# Design review: a minibinder against a TonB C-terminal domain-containing protein

Target, from unclassified Bacteroidota: MKYGLLFLFLMSFAVGQAQVNQQVRVDREASFPGGDEAMVAYIWQNLQPTEASKGNVIMGDIIVSVDILPDGRPENFVFLQKVGMGIDEQVQELLSKKTFVASIQNGIEVKMNIVLTIPIRARH

Starting minibinder, 64 residues: SFVREFARAYRRIRGREPEEAVRLFREAARRSPRLRIVLERALEAYGSPRQIYKYLRSIARKIQ

The site lay mostly on the target's strands, with hydrophobic Ile63, Val78, Leu80 and Val115 alongside polar Ser65, Asp67 and Asn113. Target Asp36, in a helix, and Glu29, in a loop, added negative charge. The binder faced this surface with helices 1, 3 and 4.

All structures and binding effects here were computed from models, and none was measured. Each variant was made from, and compared with, the best design so far, called the parent sequence.

## The Leu80 patch and the Asn113 strand

F2L+R50P+Y55I altered binder Phe2, which rested against target Ile63 and Leu80; Arg50, which had no stable contact; and Tyr55, which hydrogen-bonded to target Ser65 and Asn113 and touched Val115. Predicted affinity was much lower, and the binder could not be placed reliably. Losing either ring or putting proline in helix 4 could have been responsible.

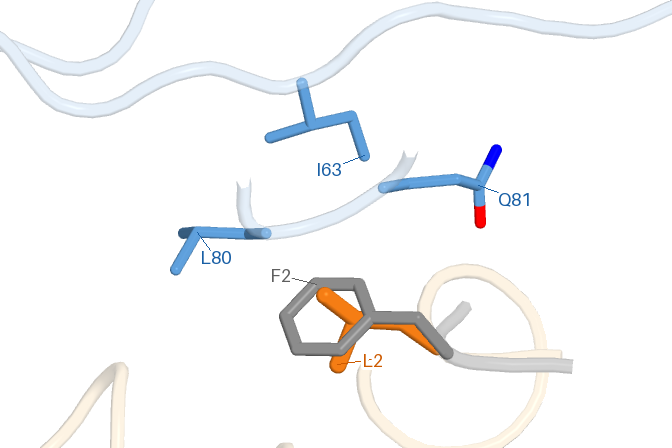
F2L beside target Ile63, Leu80 and Gln81, with the old side chain gray, the new one orange and target residues blue. Only one of the repeated predictions is pictured each time, with dashes for its possible hydrogen bonds; the discussion ignores those that don't recur across predictions.

R34L replaced a helix 3 arginine that had no lasting hold on the target. The variant was predicted to bind more tightly and became the parent sequence. Leu34 lay against target Leu80, probably extending the hydrophobic cover provided by binder Phe2, Ile37 and Val38.

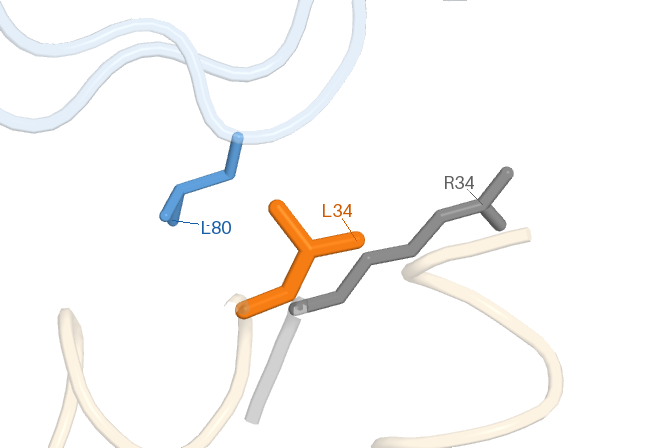
R34L beside target Leu80.

A45V+S58R changed two small residues, in helices 3 and 4, neither in regular contact with the target. The pair outperformed the parent sequence in silico and was carried forward. Val45 met target Lys111, Met112 and Asn113, while Arg58 formed a salt bridge with target Glu29 and touched Met112. Binder Tyr46 also regained a hydrogen bond to the target Asn113 backbone. The wider footprint likely helped, though the share of each mutation was unclear.

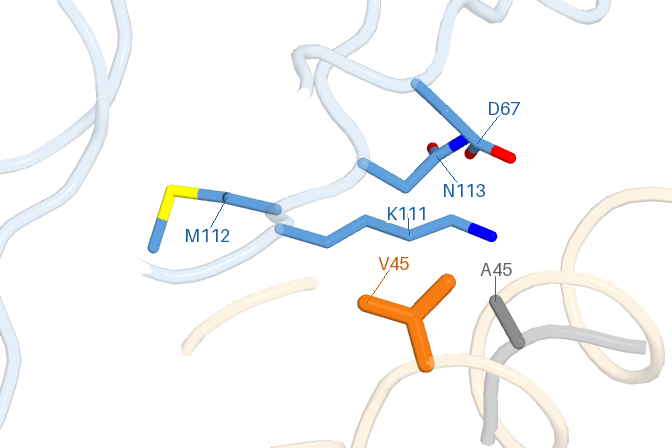
A45V among target Asp67, Lys111, Met112 and Asn113.

Y55V removed the helix 4 ring that touched and hydrogen-bonded to target Asn113. The variant was predicted to bind much more weakly. Val55 found no stable partner, suggesting that a short, branched side chain could not reach the strand.

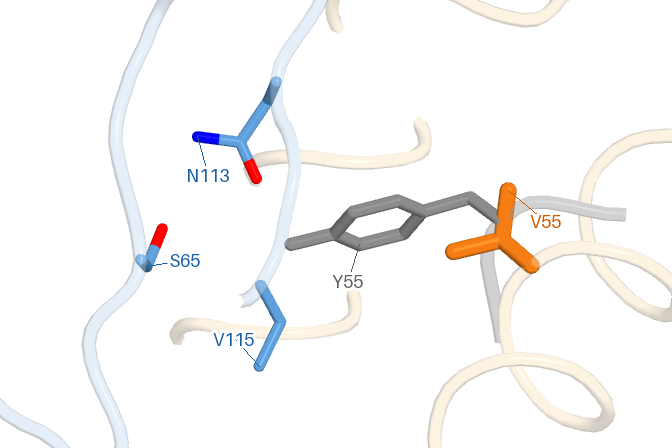
Y55V facing target Ser65, Asn113 and Val115.

## Helix 3 at Asp67 and Leu80

R41N replaced an arginine that formed a salt bridge with target Asp67 but sat near the like charge of target Lys111. Predicted affinity fell sharply. Asn41 touched and hydrogen-bonded to target Asn113, apparently a poor exchange for the charge pair.

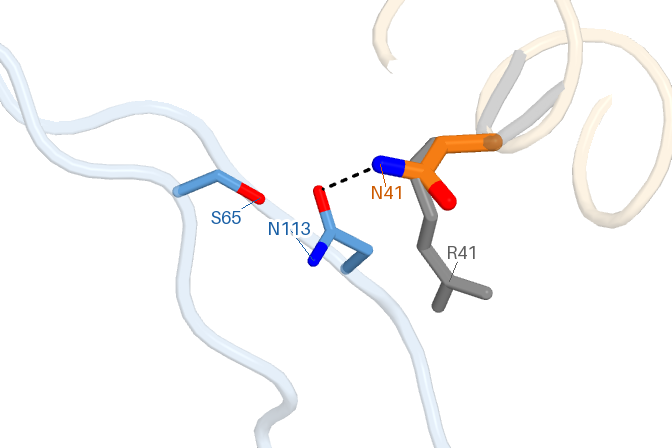
R41N near target Ser65 and Asn113, with the old binder superimposed on the new pose.

L34I+I37V changed two binder residues covering target Leu80, with Ile37 also reaching target Val78. The variant underperformed in silico. Ile34 kept its contact, but Val37 only grazed its two partners, so the shorter side chain may have loosened the packing.

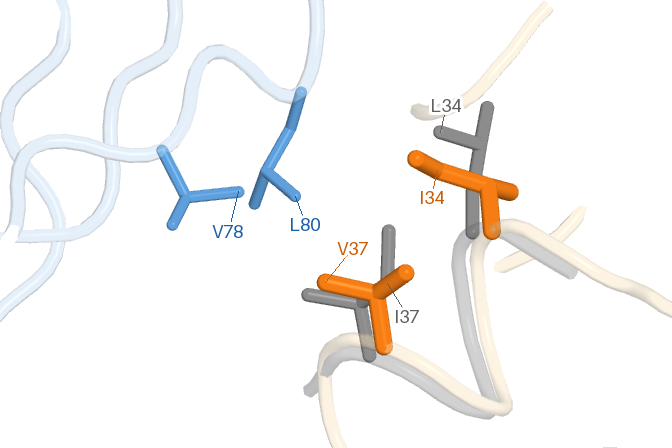
L34I+I37V over target Val78 and Leu80.

## Helix 4 and the acidic residues

Y55K+R58K+I59L altered the binder's tyrosine at target Asn113, its arginine at Glu29 and Met112, and its isoleucine at Val115. Binding was predicted to be much weaker. Lys55 bonded to the Asn113 backbone, Lys58 kept the salt bridge and Leu59 stayed on Val115, but the pose shifted. Binder Arg41 lost target Asp67 and binder Tyr46 lost its backbone hydrogen bond, so part of the cost may have arisen away from the mutations.

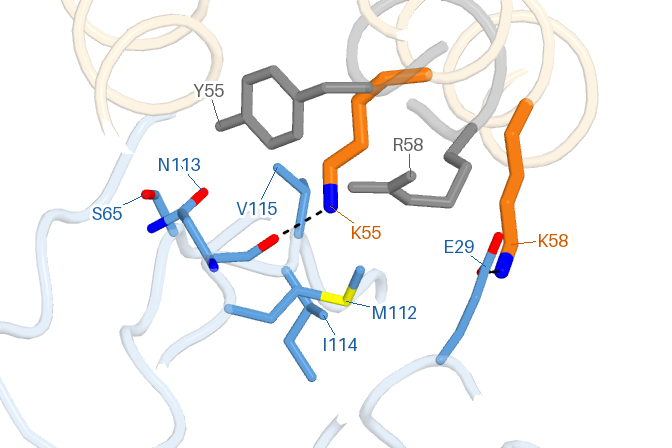
Y55K and R58K near target Glu29, Met112, Asn113 and Val115.

In L34Q+Q51S+K62R, the outgoing residues respectively touched target Leu80, touched Val24 and formed a salt bridge with Asp36. Predicted affinity was far lower. Arg62 kept the bridge and added a hydrogen bond to the target Val115 backbone, but Ser51 made no stable contact and binder Tyr46 lost its backbone bond. Gln34 remained against Leu80, where a polar amide was plausibly a poor substitute for leucine.

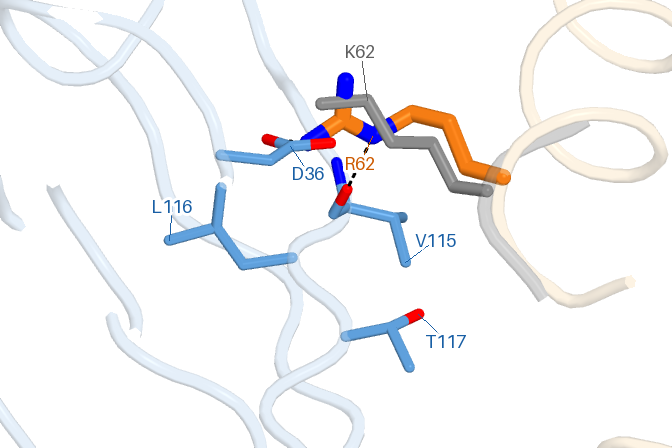
K62R beside target Asp36, Val115, Leu116 and Thr117.

R58N removed the arginine that paired with target Glu29 and leaned on Met112. The variant was predicted to bind more weakly. Asn58 hardly reached Glu29, suggesting that length and positive charge were useful here.

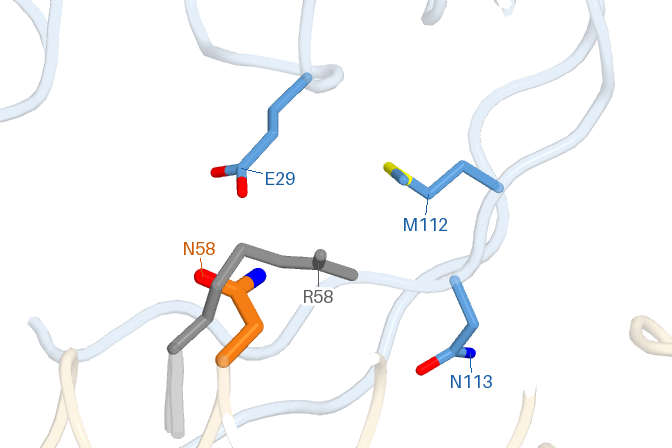
R58N near target Glu29, Met112 and Asn113.

## The hydrophobic contacts

F2L, this time alone, took the helix 1 ring away from target Ile63 and Leu80. It underperformed severely in silico, and no dependable binding mode emerged. Hydrophobicity alone seemed insufficient, perhaps because leucine could not span both residues as the ring did.

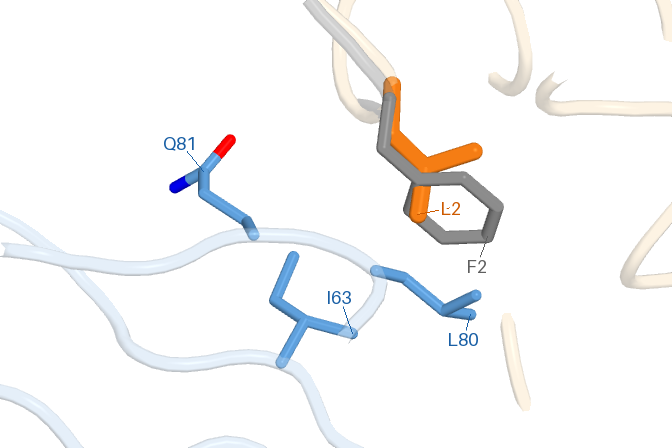
F2L beside target Ile63, Leu80 and Gln81.

I37R+Q51M+I59R replaced the binder's isoleucine on target Val78 and Leu80, its glutamine on Val24 and its isoleucine on Val115. Predicted affinity dropped steeply, and the binder's placement became uncertain. Putting charges against hydrophobic surfaces was a likely cause, though no mutation was isolated.

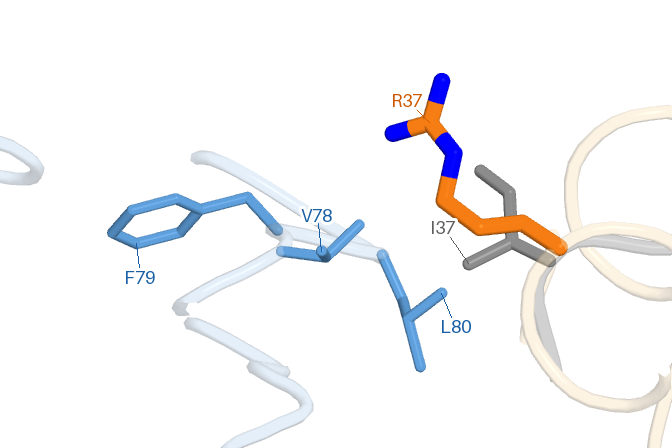
I37R near target Val78, Phe79 and Leu80, with the variant superimposed on the earlier design's pose.

L34Y+V45A enlarged the binder residue on target Leu80 and trimmed the one on Lys111, Met112 and Asn113. Predicted affinity was lower. Tyr34 only skimmed Leu80 and Ala45 scarcely reached Asn113, while binder Ile37 and Arg58 lost target Val78 and Met112, respectively. Both patches appeared to fit less closely.

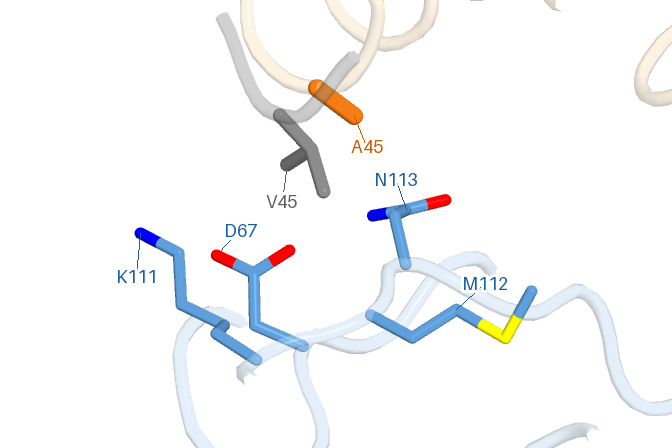
V45A among target Asp67, Lys111, Met112 and Asn113.

V3I+V38N+G47N changed binder Val3, which brushed target Ile63 and Gln81; Val38, which sat on target Leu80; and Gly47, a loop residue with no stable contact. The variant was predicted to bind far more weakly. Ile3 made fuller contact with target Ile63, Asn38 stayed on Leu80 and Asn47 gained no partner. Possible costs included the amide in the hydrophobic patch, the loss of a flexible glycine and the approach of binder Glu44 to target Asp67.

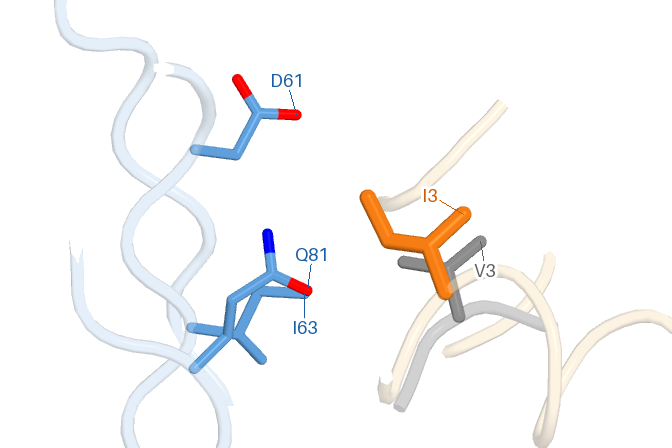
V3I near target Asp61, Ile63 and Gln81.

## Around Asn113, Asp67 and Val115

Y55H exchanged the ring that touched and hydrogen-bonded to target Asn113 for a smaller one. Predicted affinity was higher, and His55 entered the parent sequence. Histidine kept both interactions, consistent with a preference for a polar ring, but the contacts did not explain its advantage over tyrosine.

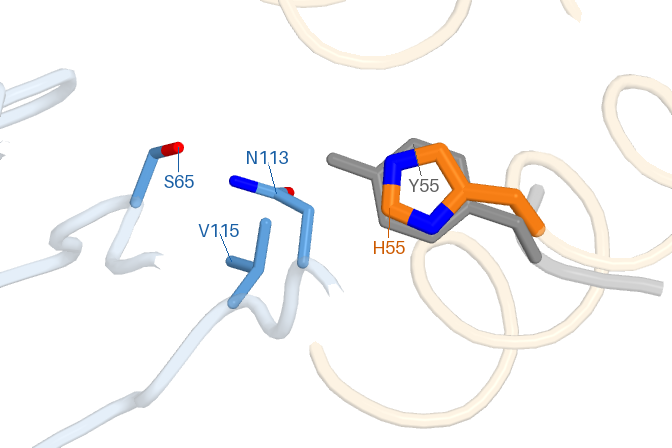
Y55H facing target Ser65, Asn113 and Val115.

V3F+I37V+R41A altered the binder's light contact with target Ile63 and Gln81, its packing against Val78 and Leu80, and its salt bridge to Asp67. The variant greatly underperformed in silico and yielded no trustworthy pose. The removed charge and shortened isoleucine echoed earlier losses, although the bulk of Phe3 could also have contributed.

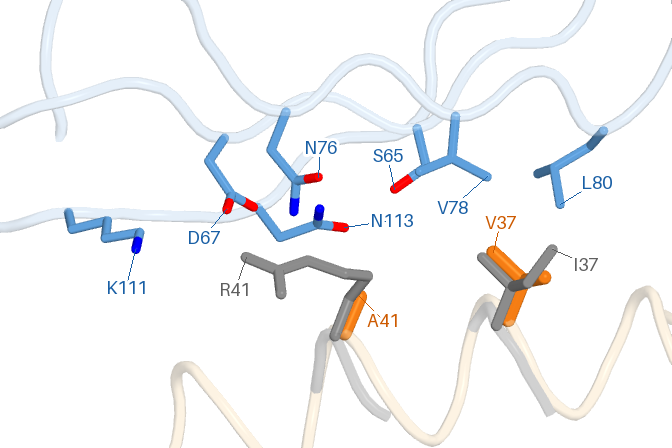
R41A and I37V near target Asp67, Val78, Leu80 and Lys111.

I59L swapped the helix 4 residue on target Val115 for its isomer. Binding was predicted to be weaker. Leu59 still touched Val115, so the contacts gave no explanation, though the position of the branch may have affected the fit.

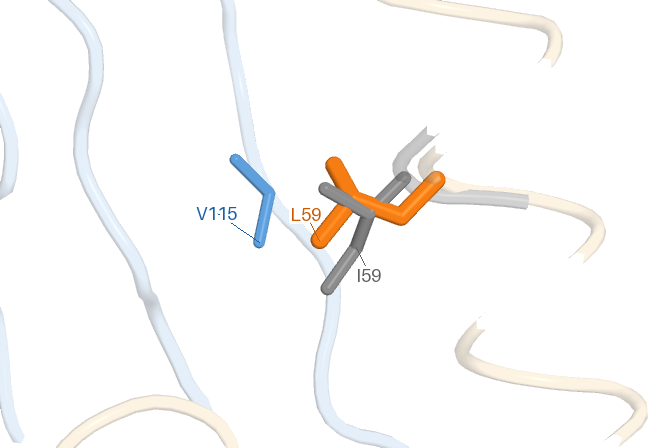
I59L beside target Val115.

R41T replaced the arginine paired with target Asp67 and close to Lys111. Predicted affinity was lower. Like asparagine before it, Thr41 contacted target Asn113 instead, again suggesting that the salt bridge outweighed the nearby repulsion.

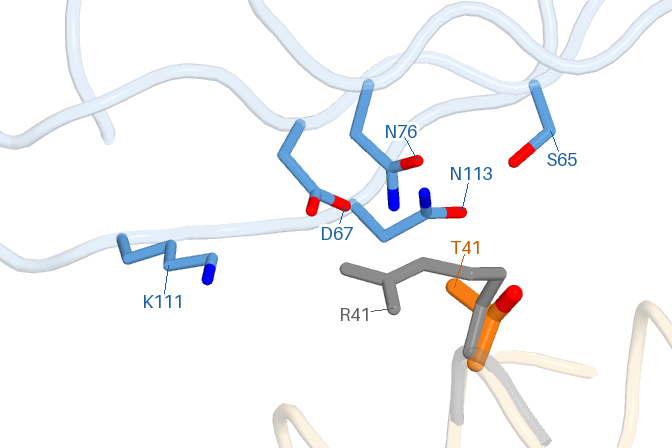
R41T among target Ser65, Asp67, Lys111 and Asn113.

Q51E+K62R+I63L changed three helix 4 residues: Gln51 on target Val24, Lys62 paired with target Asp36, and binder Ile63, which grazed target Ile63 and Thr117. The variant was predicted to bind more tightly and was kept. Glu51 had no stable contact and Leu63 only brushed Thr117, while Arg62 retained the salt bridge and hydrogen-bonded to the target Val115 backbone. That bond was a plausible source of the gain, but K62R was never tested alone and had also appeared in a variant with far lower predicted affinity.

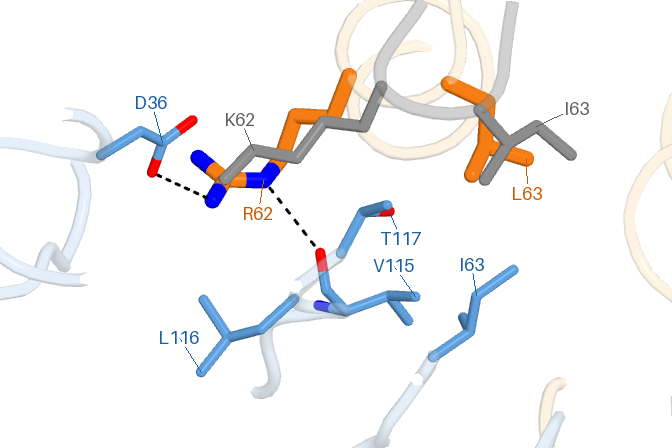
K62R and I63L near target Asp36, Ile63, Val115 and Thr117.

## The whole interface

The best design overall carried R34L+A45V+Q51E+Y55H+S58R+K62R+I63L: SFVREFARAYRRIRGREPEEAVRLFREAARRSPLLRIVLERALEVYGSPREIYKHLRRIARRLQ

Its predicted affinity was much higher than that of the starting design, and its interface was modelled with confidence. In this model binder Arg61 supplied the salt bridge to target Glu29, with binder Arg58 lying against Glu29 and Met112. Binder His55 touched target Asn113 without the earlier hydrogen bond.

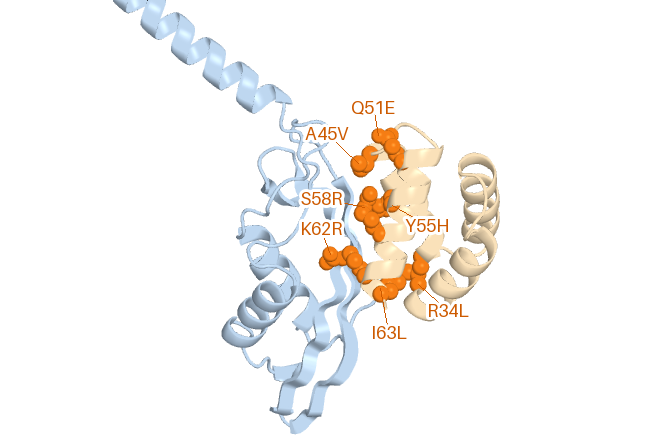
The final complex, with the target pale blue, the binder pale orange and side chains that differ from the start as orange spheres.

The predictions favored close hydrophobic cover of target Ile63, Val78 and Leu80, using an aromatic Phe2 and aliphatic Leu34, Ile37 and Val38 on the binder. Along target residues 111 to 115, they favored binder Val45, a backbone hydrogen bond from Tyr46, a polar ring at position 55, preferably histidine, and isoleucine over leucine at 59. Long, positive side chains suited the target's acids: binder Arg41 at Asp67, Arg58 and Arg61 at Glu29, and Arg62 at Asp36.

They disfavored removing the ring at binder position 2 or 55, and placing short, neutral residues at 41 or 58. Polar or charged residues at 34, 37, 38 and 59, and smaller ones at 37 and 45, also looked unfavorable, although that evidence came only from combined mutations.